# Editing a nanobody against a DUF2288 domain-containing protein

The target was a DUF2288 domain-containing protein from Pseudomonadota.

Target sequence: MTDTSPLSSADQQLLRAKLNTETARIHWQELQRYFAAGKLISVAAELDLIEVAYQLASDNAAQLQQWLAAGLVQRVQDDQASQWQADEQEFWAVVVRPWVVIQPMKKEAH

Starting nanobody, numbered sequentially rather than by an antibody scheme: EVQLVESGGGLVQAGGSLRLSCVASGIISNLDPMAWYRQPPGNERDWVATIDIFGTDYADSVKGRFTVSRDNAKNTLYLQMNSLEPEDTATYYCWDERRDIWGQGTLVTVSS

Predicted complex (target, then binder):
């Protein structure tokens, strides 16, 4: 019932805040089991991880399909997973069951 | 609470076809991963097919013969089963992965 109901503006803000507080920093090693299960969704650097998680949680299929078609959101692929394993890549991650939505953290030279 | 009810099972001769339905009692998300599993008599429950935001996927034993689809306006998941074989005999279950709920199952018996 609540998954398909329109949310009020206040409820939308609460959901975004909840997703933000549930966002965690994580290494690739901790994500491997979700990758193996096909539940790992990567988000391109130009998108806001929390907004993607919000639209997924809000059942906005049209928006998700647009991002999938544009390659901005995708299931993590084997070649990308191998690269991230080798790089010991860190991610921001948030769970939108059964999915784990991730975005690589930038590695900045000082 | 969402409940899932399968139907469409029955007795069919080898080479025949059946279409199973799984109707949700509440609204299911267009984005929810849904799956079909089957349990042959006296055996474990085996994965058959999945549909999610990325598309469909099938167990090797049913690929090319079975098709999973959904009609979100009706809150219904389908399994079209063609070219049925006696080895397809099982109780078929649908699964809503997000909520981790299962239907009661529908029996499919394929006679030789």
């Amino acid at each position: 019932m609540t998954d398909t109901s329109p949310l009020s503006s206040a409820d939308q803000q609460l959901l975004r805040a909840k997703l933000n507080t549930e966002t965690a920093r994580i290494h690739w090693q901790e994500l491997q089991r979700y990758f193996a299960a096909g539940k790992l969704i990567s988000v391109a650097a130009e998108l806001d991880l929390i907004e993607v998680a919000y639209q997924l949680a809000s059942d906005n299929a049209a928006q998700l399909q647009q991002w999938l078609a544009a390659g901005l959101v995708q299931r993590v692929q084997d070649d990308q997973a191998s690269q991230w394993q080798a790089d010991e890549q860190e991610f921001w991650a948030v769970v939108v069951r059964p999915w784990v939505v991730i975005q690589p953290m930038k590695k900045e030279a000082h | 609470e969402v409940q899932l009810v399968e139907s469409g099972g029955g007795l069919v001769q080898a080479g025949g076809s059946l279409r199973l339905s799984c109707v949700a009692s509440g609204i299911i998300s267009n984005l929810d991963p849904m799956a079909w599993y089957r349990q042959p008599p006296g055996n474990e429950r085996d994965w058959v097919a999945t549909i999610d935001i990325f598309g469909t996927d099938y167990a090797d034993s049913v690929k090319g013969r079975f098709t999973v689809s959904r009609d979100n306006a009706k809150n219904t998941l389908y399994l079209q089963m063609n070219s049925l074989e006696p080895e397809d005999t099982a109780t078929y279950y649908c699964w809503d992965e997000r909520r981790d709920i299962w239907g009661q199952g529908t029996l499919v018996t394929v006679s030789s």

All structures and binding effects described here were computed, not measured.

## Step 1: Ile27Ser and Pro33Ser

Predicted affinity class for Ile27Ser with Pro33Ser: compromised relative to the starting design. In the binder's CDR1, Ile27 had rested against target Thr4, and Pro33 against target Pro98 and Trp99. Ser27 found no lasting partner, while Ser33 only grazed target Lys39 and Pro98. Small polar side chains probably replaced the nonpolar packing poorly, though neither edit was tested alone.

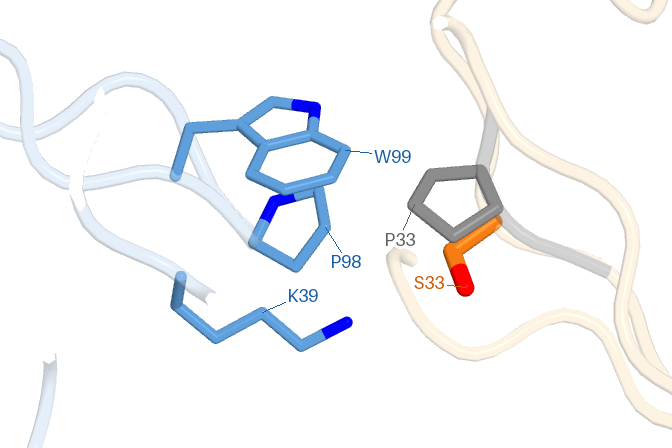
Pro33Ser, with the old side chain in gray, the new one in orange, and target Lys39, Pro98 and Trp99 in blue. Throughout, dashed lines are the polar contacts of just the one model drawn; some don't hold up in repeat predictions, and the text doesn't count them.

## Step 2: Asp52Glu

Carrying Asp52Glu, the nanobody was predicted to bind far more weakly than the running best, still the starting design. This CDR2 residue kept its salt bridge to target Arg75 but stopped touching target Trp99. Hydrogen bonds from binder Ser29 and Arg98 to target Asp59 and Arg97, respectively, also disappeared. Since the charge was unchanged, glutamate's extra methylene probably spoiled the fit.

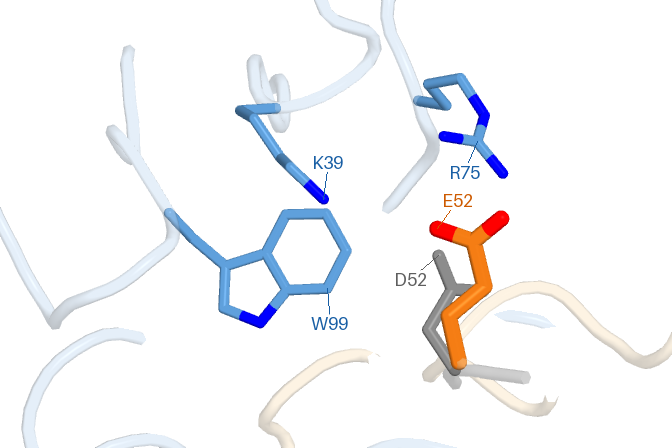
Asp52Glu beside target Lys39, Arg75 and Trp99.

## Step 3: Phe54Tyr

After Phe54Tyr, the computed affinity was about the same, and the edit was not kept. In CDR2, Phe54 had nestled among target Ile41, Leu68, Gln74, Arg75 and Trp99. Tyrosine retained most of that packing and hydrogen-bonded to the target backbone at Leu40 and Gln74. However, binder Asp52 lost its salt bridge and binder Ser29 left target Asp59, so gains and losses may have cancelled.

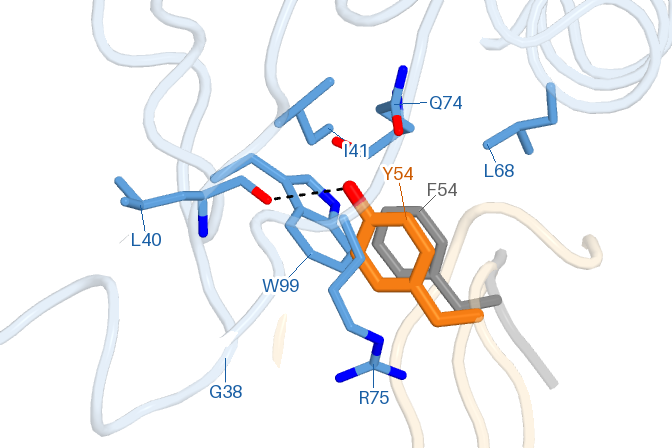
Phe54Tyr among target Leu40, Ile41, Leu68, Gln74, Arg75 and Trp99.

## Step 4: Leu31Ile and Glu97Asp

The takeaway for Leu31Ile with Glu97Asp: predicted binding improved, and the pair entered the running best. In CDR1, Ile31 kept leucine's contacts with target Leu56, Asp59 and Ala61 and added Asn60. In CDR3, the shorter Asp97 preserved the salt bridge to target Lys39 and the packing against target Pro98. Binder Ile53 also reached target Gln65 and Leu68. Similar chemistry in different shapes apparently fitted better, but the credit could not be divided.

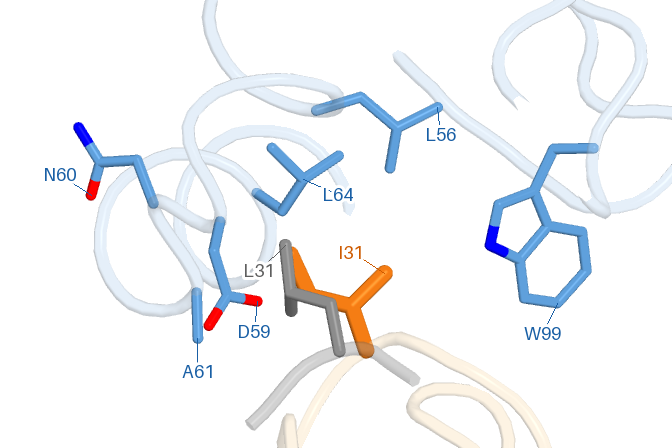
Leu31Ile beside target Leu56, Asp59, Asn60 and Ala61.

## Step 5: Asp97Ser

Flag on Asp97Ser: a predicted loss of affinity. Serine gave up the salt bridge to target Lys39 and only brushed target Pro98. Binder Arg98 also lost its backbone hydrogen bond to target Arg97. New backbone hydrogen bonds from binder Asn30 and Ile31 to target Asp59 did not compensate, which suggested that the negative charge mattered.

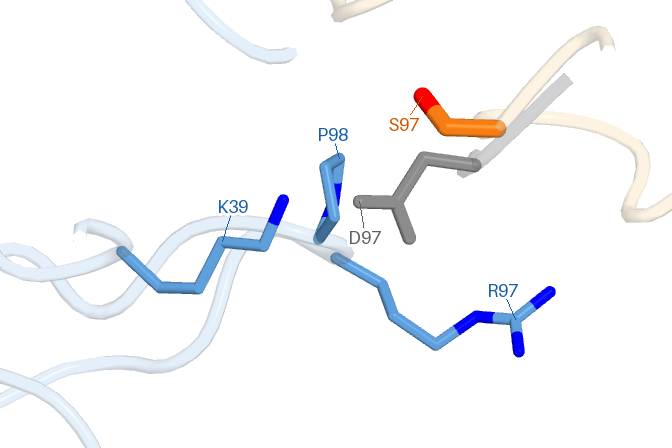
Asp97Ser near target Lys39, Arg97 and Pro98.

## Step 6: Asp32Phe and Asp52Glu

Modelled affinity class for Asp32Phe with Asp52Glu: compromised. In CDR1, Asp32 had scarcely met the target, whereas Phe32 lay against target Leu56, Val96, Pro98 and Trp99. Glu52 kept its links to target Arg75 and Trp99, and binder Asp97 gained a salt bridge to target Arg97. These richer contacts did not explain the decline. Asp52Glu, unfavorable alone, was the likelier cause, leaving the value of Phe32 unresolved.

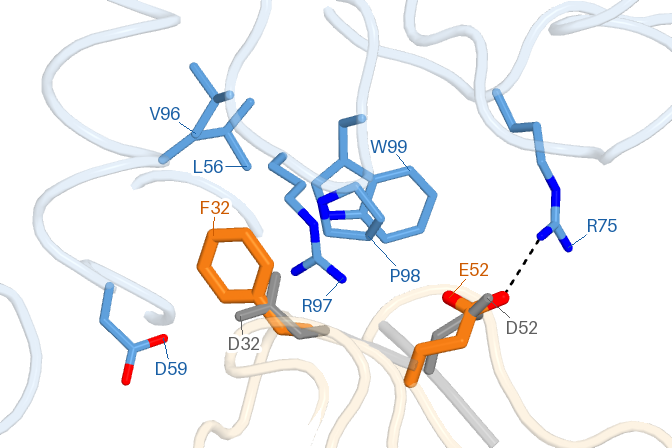
Asp32Phe and Asp52Glu with target Leu56, Arg75, Val96, Pro98 and Trp99.

## Step 7: Ile31Pro

With Ile31Pro, the nanobody was expected to be a weaker binder than the running best. Proline still touched target Asp59 but lost Leu56, Asn60 and Ala61. Its ring has less reach than isoleucine and constrains the backbone, either of which could have undone the packing. A new salt bridge between binder Arg98 and target Asp59 was not enough to offset this.

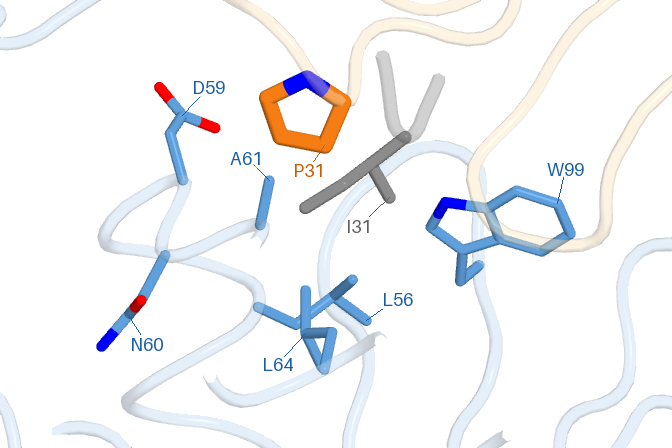
Ile31Pro beside target Leu56, Asp59, Asn60 and Ala61.

## Step 8: Ile27Glu and Arg98Leu

After Ile27Glu and Arg98Leu, predicted affinity was essentially unchanged, and neither was carried forward. Glu27 lost an already faint contact with target Thr4. In CDR3, Leu98 packed against target Arg97 and Pro98 and retained the backbone hydrogen bond to the former, a bond that needs no particular side chain. Binder CDR1 gained backbone hydrogen bonds but shed other contacts. Both edited positions appeared tolerant.

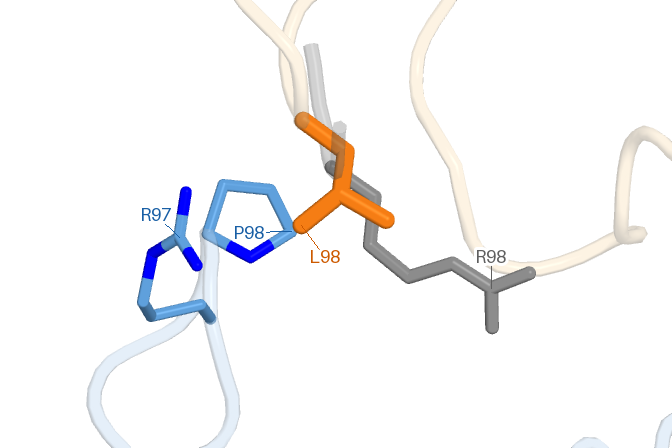
Arg98Leu next to target Arg97 and Pro98.

## Step 9: Pro33Ala and Phe54Ile

The takeaway for Pro33Ala with Phe54Ile: computed binding deteriorated sharply. Both original rings had leaned on target Trp99, and the smaller replacements may have left that region poorly covered. The variant could not be placed reliably on the target, however, so its contacts were unknown and this explanation remained tentative.

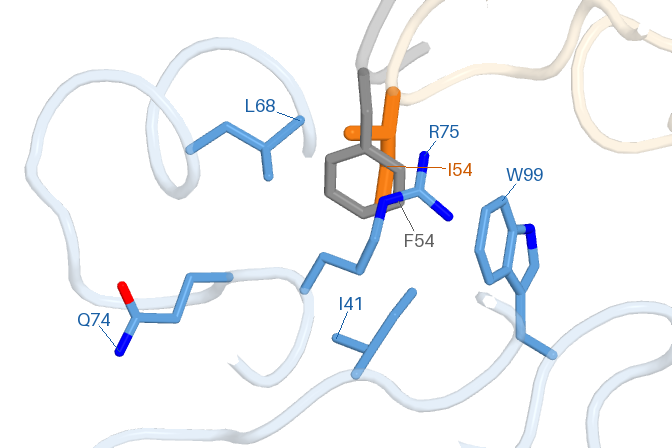
Phe54Ile with target Ile41, Leu68, Gln74, Arg75 and Trp99.

## Step 10: Asp97Val and Arg98Phe

Flag on Asp97Val with Arg98Phe: a large predicted affinity loss. No trustworthy bound arrangement emerged, so only the old contacts offered guidance. Valine could not reproduce aspartate's salt bridge to target Lys39, a plausible cause given the serine result. The bulky Phe98 might also have fitted poorly beside target Pro98.

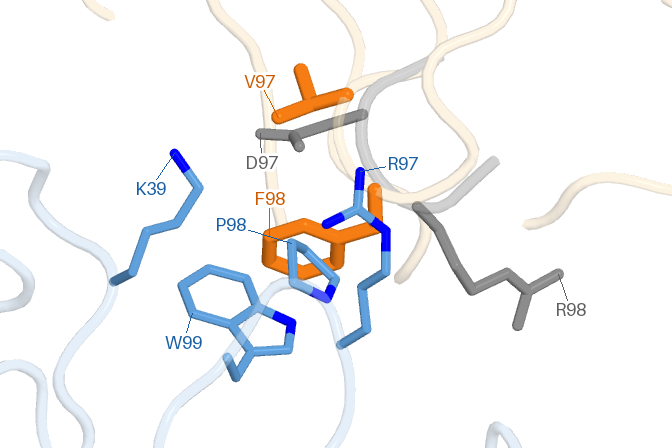
Asp97Val and Arg98Phe, overlaid on the earlier design's pose, with target Lys39, Arg97, Pro98 and Trp99.

## Step 11: Ser29Asp and Arg98Lys

Predicted affinity class for Ser29Asp with Arg98Lys: improved, and both joined the running best. The edited residues' own contacts did not explain it. In CDR1, Asp29 exchanged serine's hydrogen bond to target Asp59 for a close approach of like charges, while Lys98 only skimmed target Arg97 and Pro98. The benefit may have come through neighboring binder Asn30, which now packed against target Asp59 and made backbone and side-chain hydrogen bonds with it.

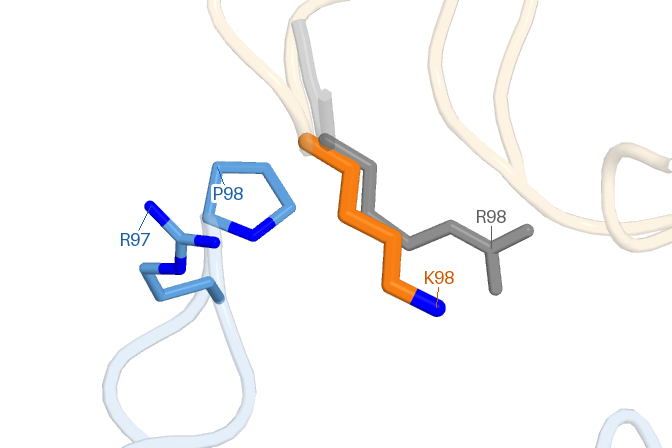
Arg98Lys next to target Arg97 and Pro98.

## Step 12: Asp97Ile

Carrying Asp97Ile, the nanobody was modelled as a much weaker binder than the running best. Isoleucine maintained contact with target Pro98, but the salt bridge to target Lys39 vanished, and binder Asn30, Ile31 and Ile53 lost contacts too. Nonpolar packing apparently could not substitute for an acid facing the lysine.

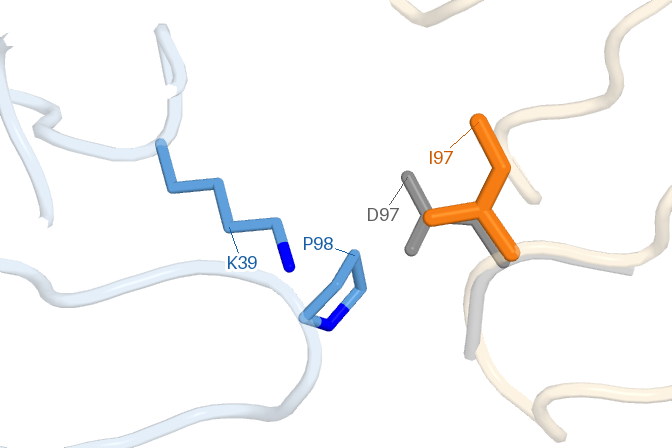
Asp97Ile near target Lys39 and Pro98.

## Step 13: Pro33Met and Phe54Tyr

After Pro33Met and Phe54Tyr, the expected affinity was far lower. Met33 lost target Pro98 and hardly reached Trp99, and the binder shifted on the target. Tyr54 hydrogen-bonded to the backbone of target Leu40 but lacked phenylalanine's packing against target Ile41 and Gln74. Because tyrosine alone had been neutral in an earlier background, replacing compact proline with long, flexible methionine was the more likely problem.

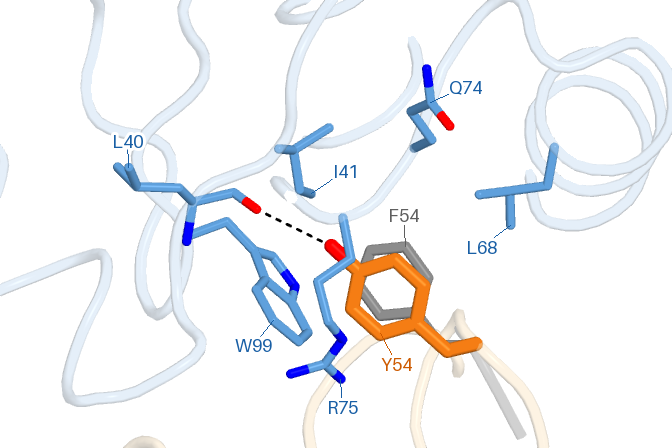
Phe54Tyr among target Leu40, Ile41, Leu68, Gln74, Arg75 and Trp99.

## Step 14: Phe54Leu

The takeaway for Phe54Leu: predicted binding deteriorated greatly. Leucine still touched target Ile41, Leu68, Arg75 and Trp99, but not Gln74, and binder Ile53 lost a backbone hydrogen bond to target Gln65. So large a penalty for modest contact changes suggested that hydrophobicity alone was insufficient, and that the site suited a broad, flat aromatic ring.

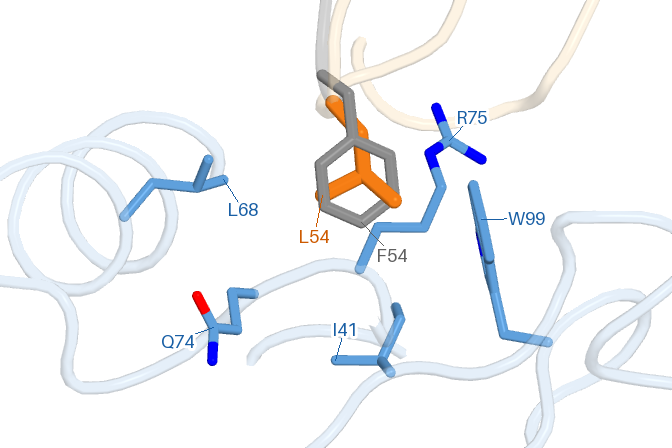
Phe54Leu among target Ile41, Leu68, Gln74, Arg75 and Trp99.

## Step 15: Asp29Tyr and Asn30Trp

Flag on Asp29Tyr with Asn30Trp: little predicted change in affinity, so the running best stood. Tyr29 stayed against target Asp59 without the like-charge pairing. Trp30 kept the backbone hydrogen bond to that aspartate and spread over target Ala61, Leu64 and Gln65. Asparagine's side-chain hydrogen bond was lost, though, as was the bond from binder Ile53 to target Gln65. The gains may simply have balanced these losses.

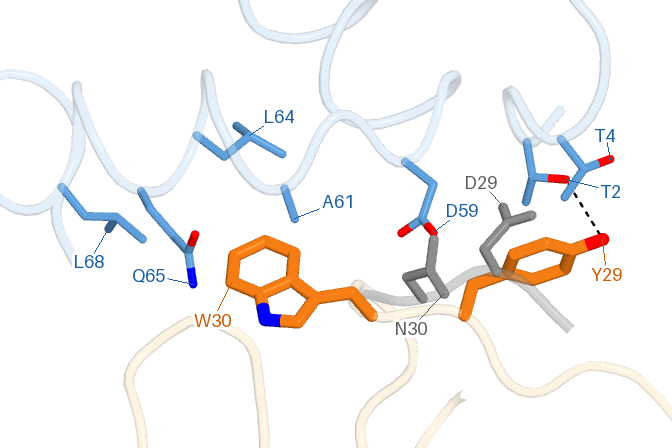
Asp29Tyr and Asn30Trp with target Asp59, Ala61, Leu64 and Gln65.

## Step 16: Arg99Leu

Computed affinity class for Arg99Leu: improved, making this variant the running best. In CDR3, Arg99 had lacked any stable target contact, and Leu99 only grazed target Arg97. Elsewhere, binder Lys98 gained a backbone hydrogen bond to that arginine, and binder Ile31 reached target Leu64. The effect was perhaps indirect: removing a positive charge near target Arg97 could have let the loop settle.

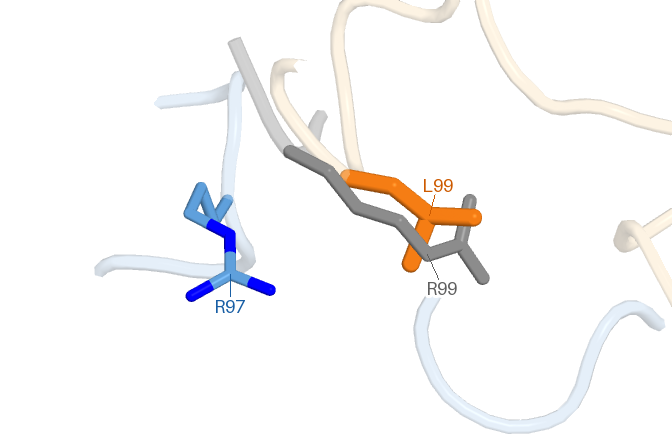
Arg99Leu near target Arg97.

## Step 17: Ile31Val and Phe54Leu

With Ile31Val and Phe54Leu, the nanobody was predicted to bind much less tightly than the running best. The shorter Val31 lost target Leu64 but kept its other contacts. Leu54 touched only target Arg75, leaving most of phenylalanine's site. Phe54Leu had already been costly alone and probably accounted for much of the drop.

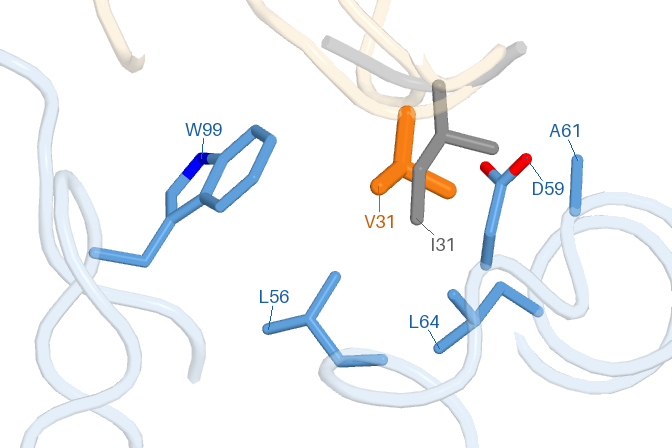
Ile31Val beside target Leu56, Asp59, Ala61 and Leu64.

## Step 18: Asp29Ser and Asp52Gly

After Asp29Ser and Asp52Gly, modelled affinity was far lower. Ser29 recovered its hydrogen bond to target Asp59, but binder Asn30 lost its side-chain bond and packing there. Gly52, lacking a side chain, surrendered both the salt bridge to target Arg75 and the contact with target Trp99. Either set of losses could have contributed, and extra packing by binder Ile53 and Phe54 did not make up for them.

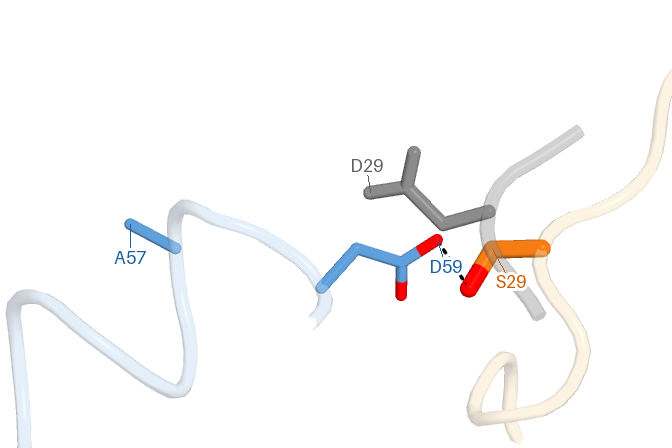
Asp29Ser beside target Ala57 and Asp59.

## The final design

The best design overall was the one from step 16, carrying Ser29Asp, Leu31Ile, Glu97Asp, Arg98Lys and Arg99Leu. It was predicted to bind far better than the starting nanobody, and its interface was modelled with confidence.

Final sequence: EVQLVESGGGLVQAGGSLRLSCVASGIIDNIDPMAWYRQPPGNERDWVATIDIFGTDYADSVKGRFTVSRDNAKNTLYLQMNSLEPEDTATYYCWDDKLDIWGQGTLVTVSS

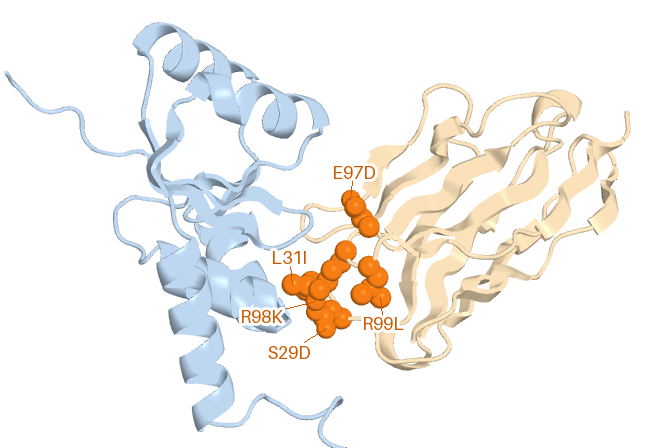
The whole final complex, with the target in pale blue, the binder in pale orange, and side chains that differ from the start as orange spheres.

## What this target wanted from a binder

The predictions favored an aromatic ring at binder position 54, set among target Ile41, Leu68, Gln74, Arg75 and Trp99. Phenylalanine served, and tyrosine alone was comparable. They also favored isoleucine at binder position 31, against target Leu56, Ala61 and Leu64. Proline at binder position 33 appeared to suit target Pro98 and Trp99, although it was only ever replaced alongside another edit.

Around this packing, the preferred designs placed short acids opposite positive charges: binder Asp52 with target Arg75, and binder Asp97 with target Lys39. Binder Asn30 supplied hydrogen bonds to target Asp59. Binder positions 27, 29, 30 and 98 allowed more variety, with Asp29 and Lys98 favored as a pair, and leucine was preferred to arginine at binder position 99.

The predictions argued against an aliphatic residue at binder position 54, an uncharged one at 97, proline at 31, and lengthening or removing the acid at 52. Added contacts did not by themselves signal stronger predicted binding, and every improvement preserved the aromatic ring, the proline and both salt bridges.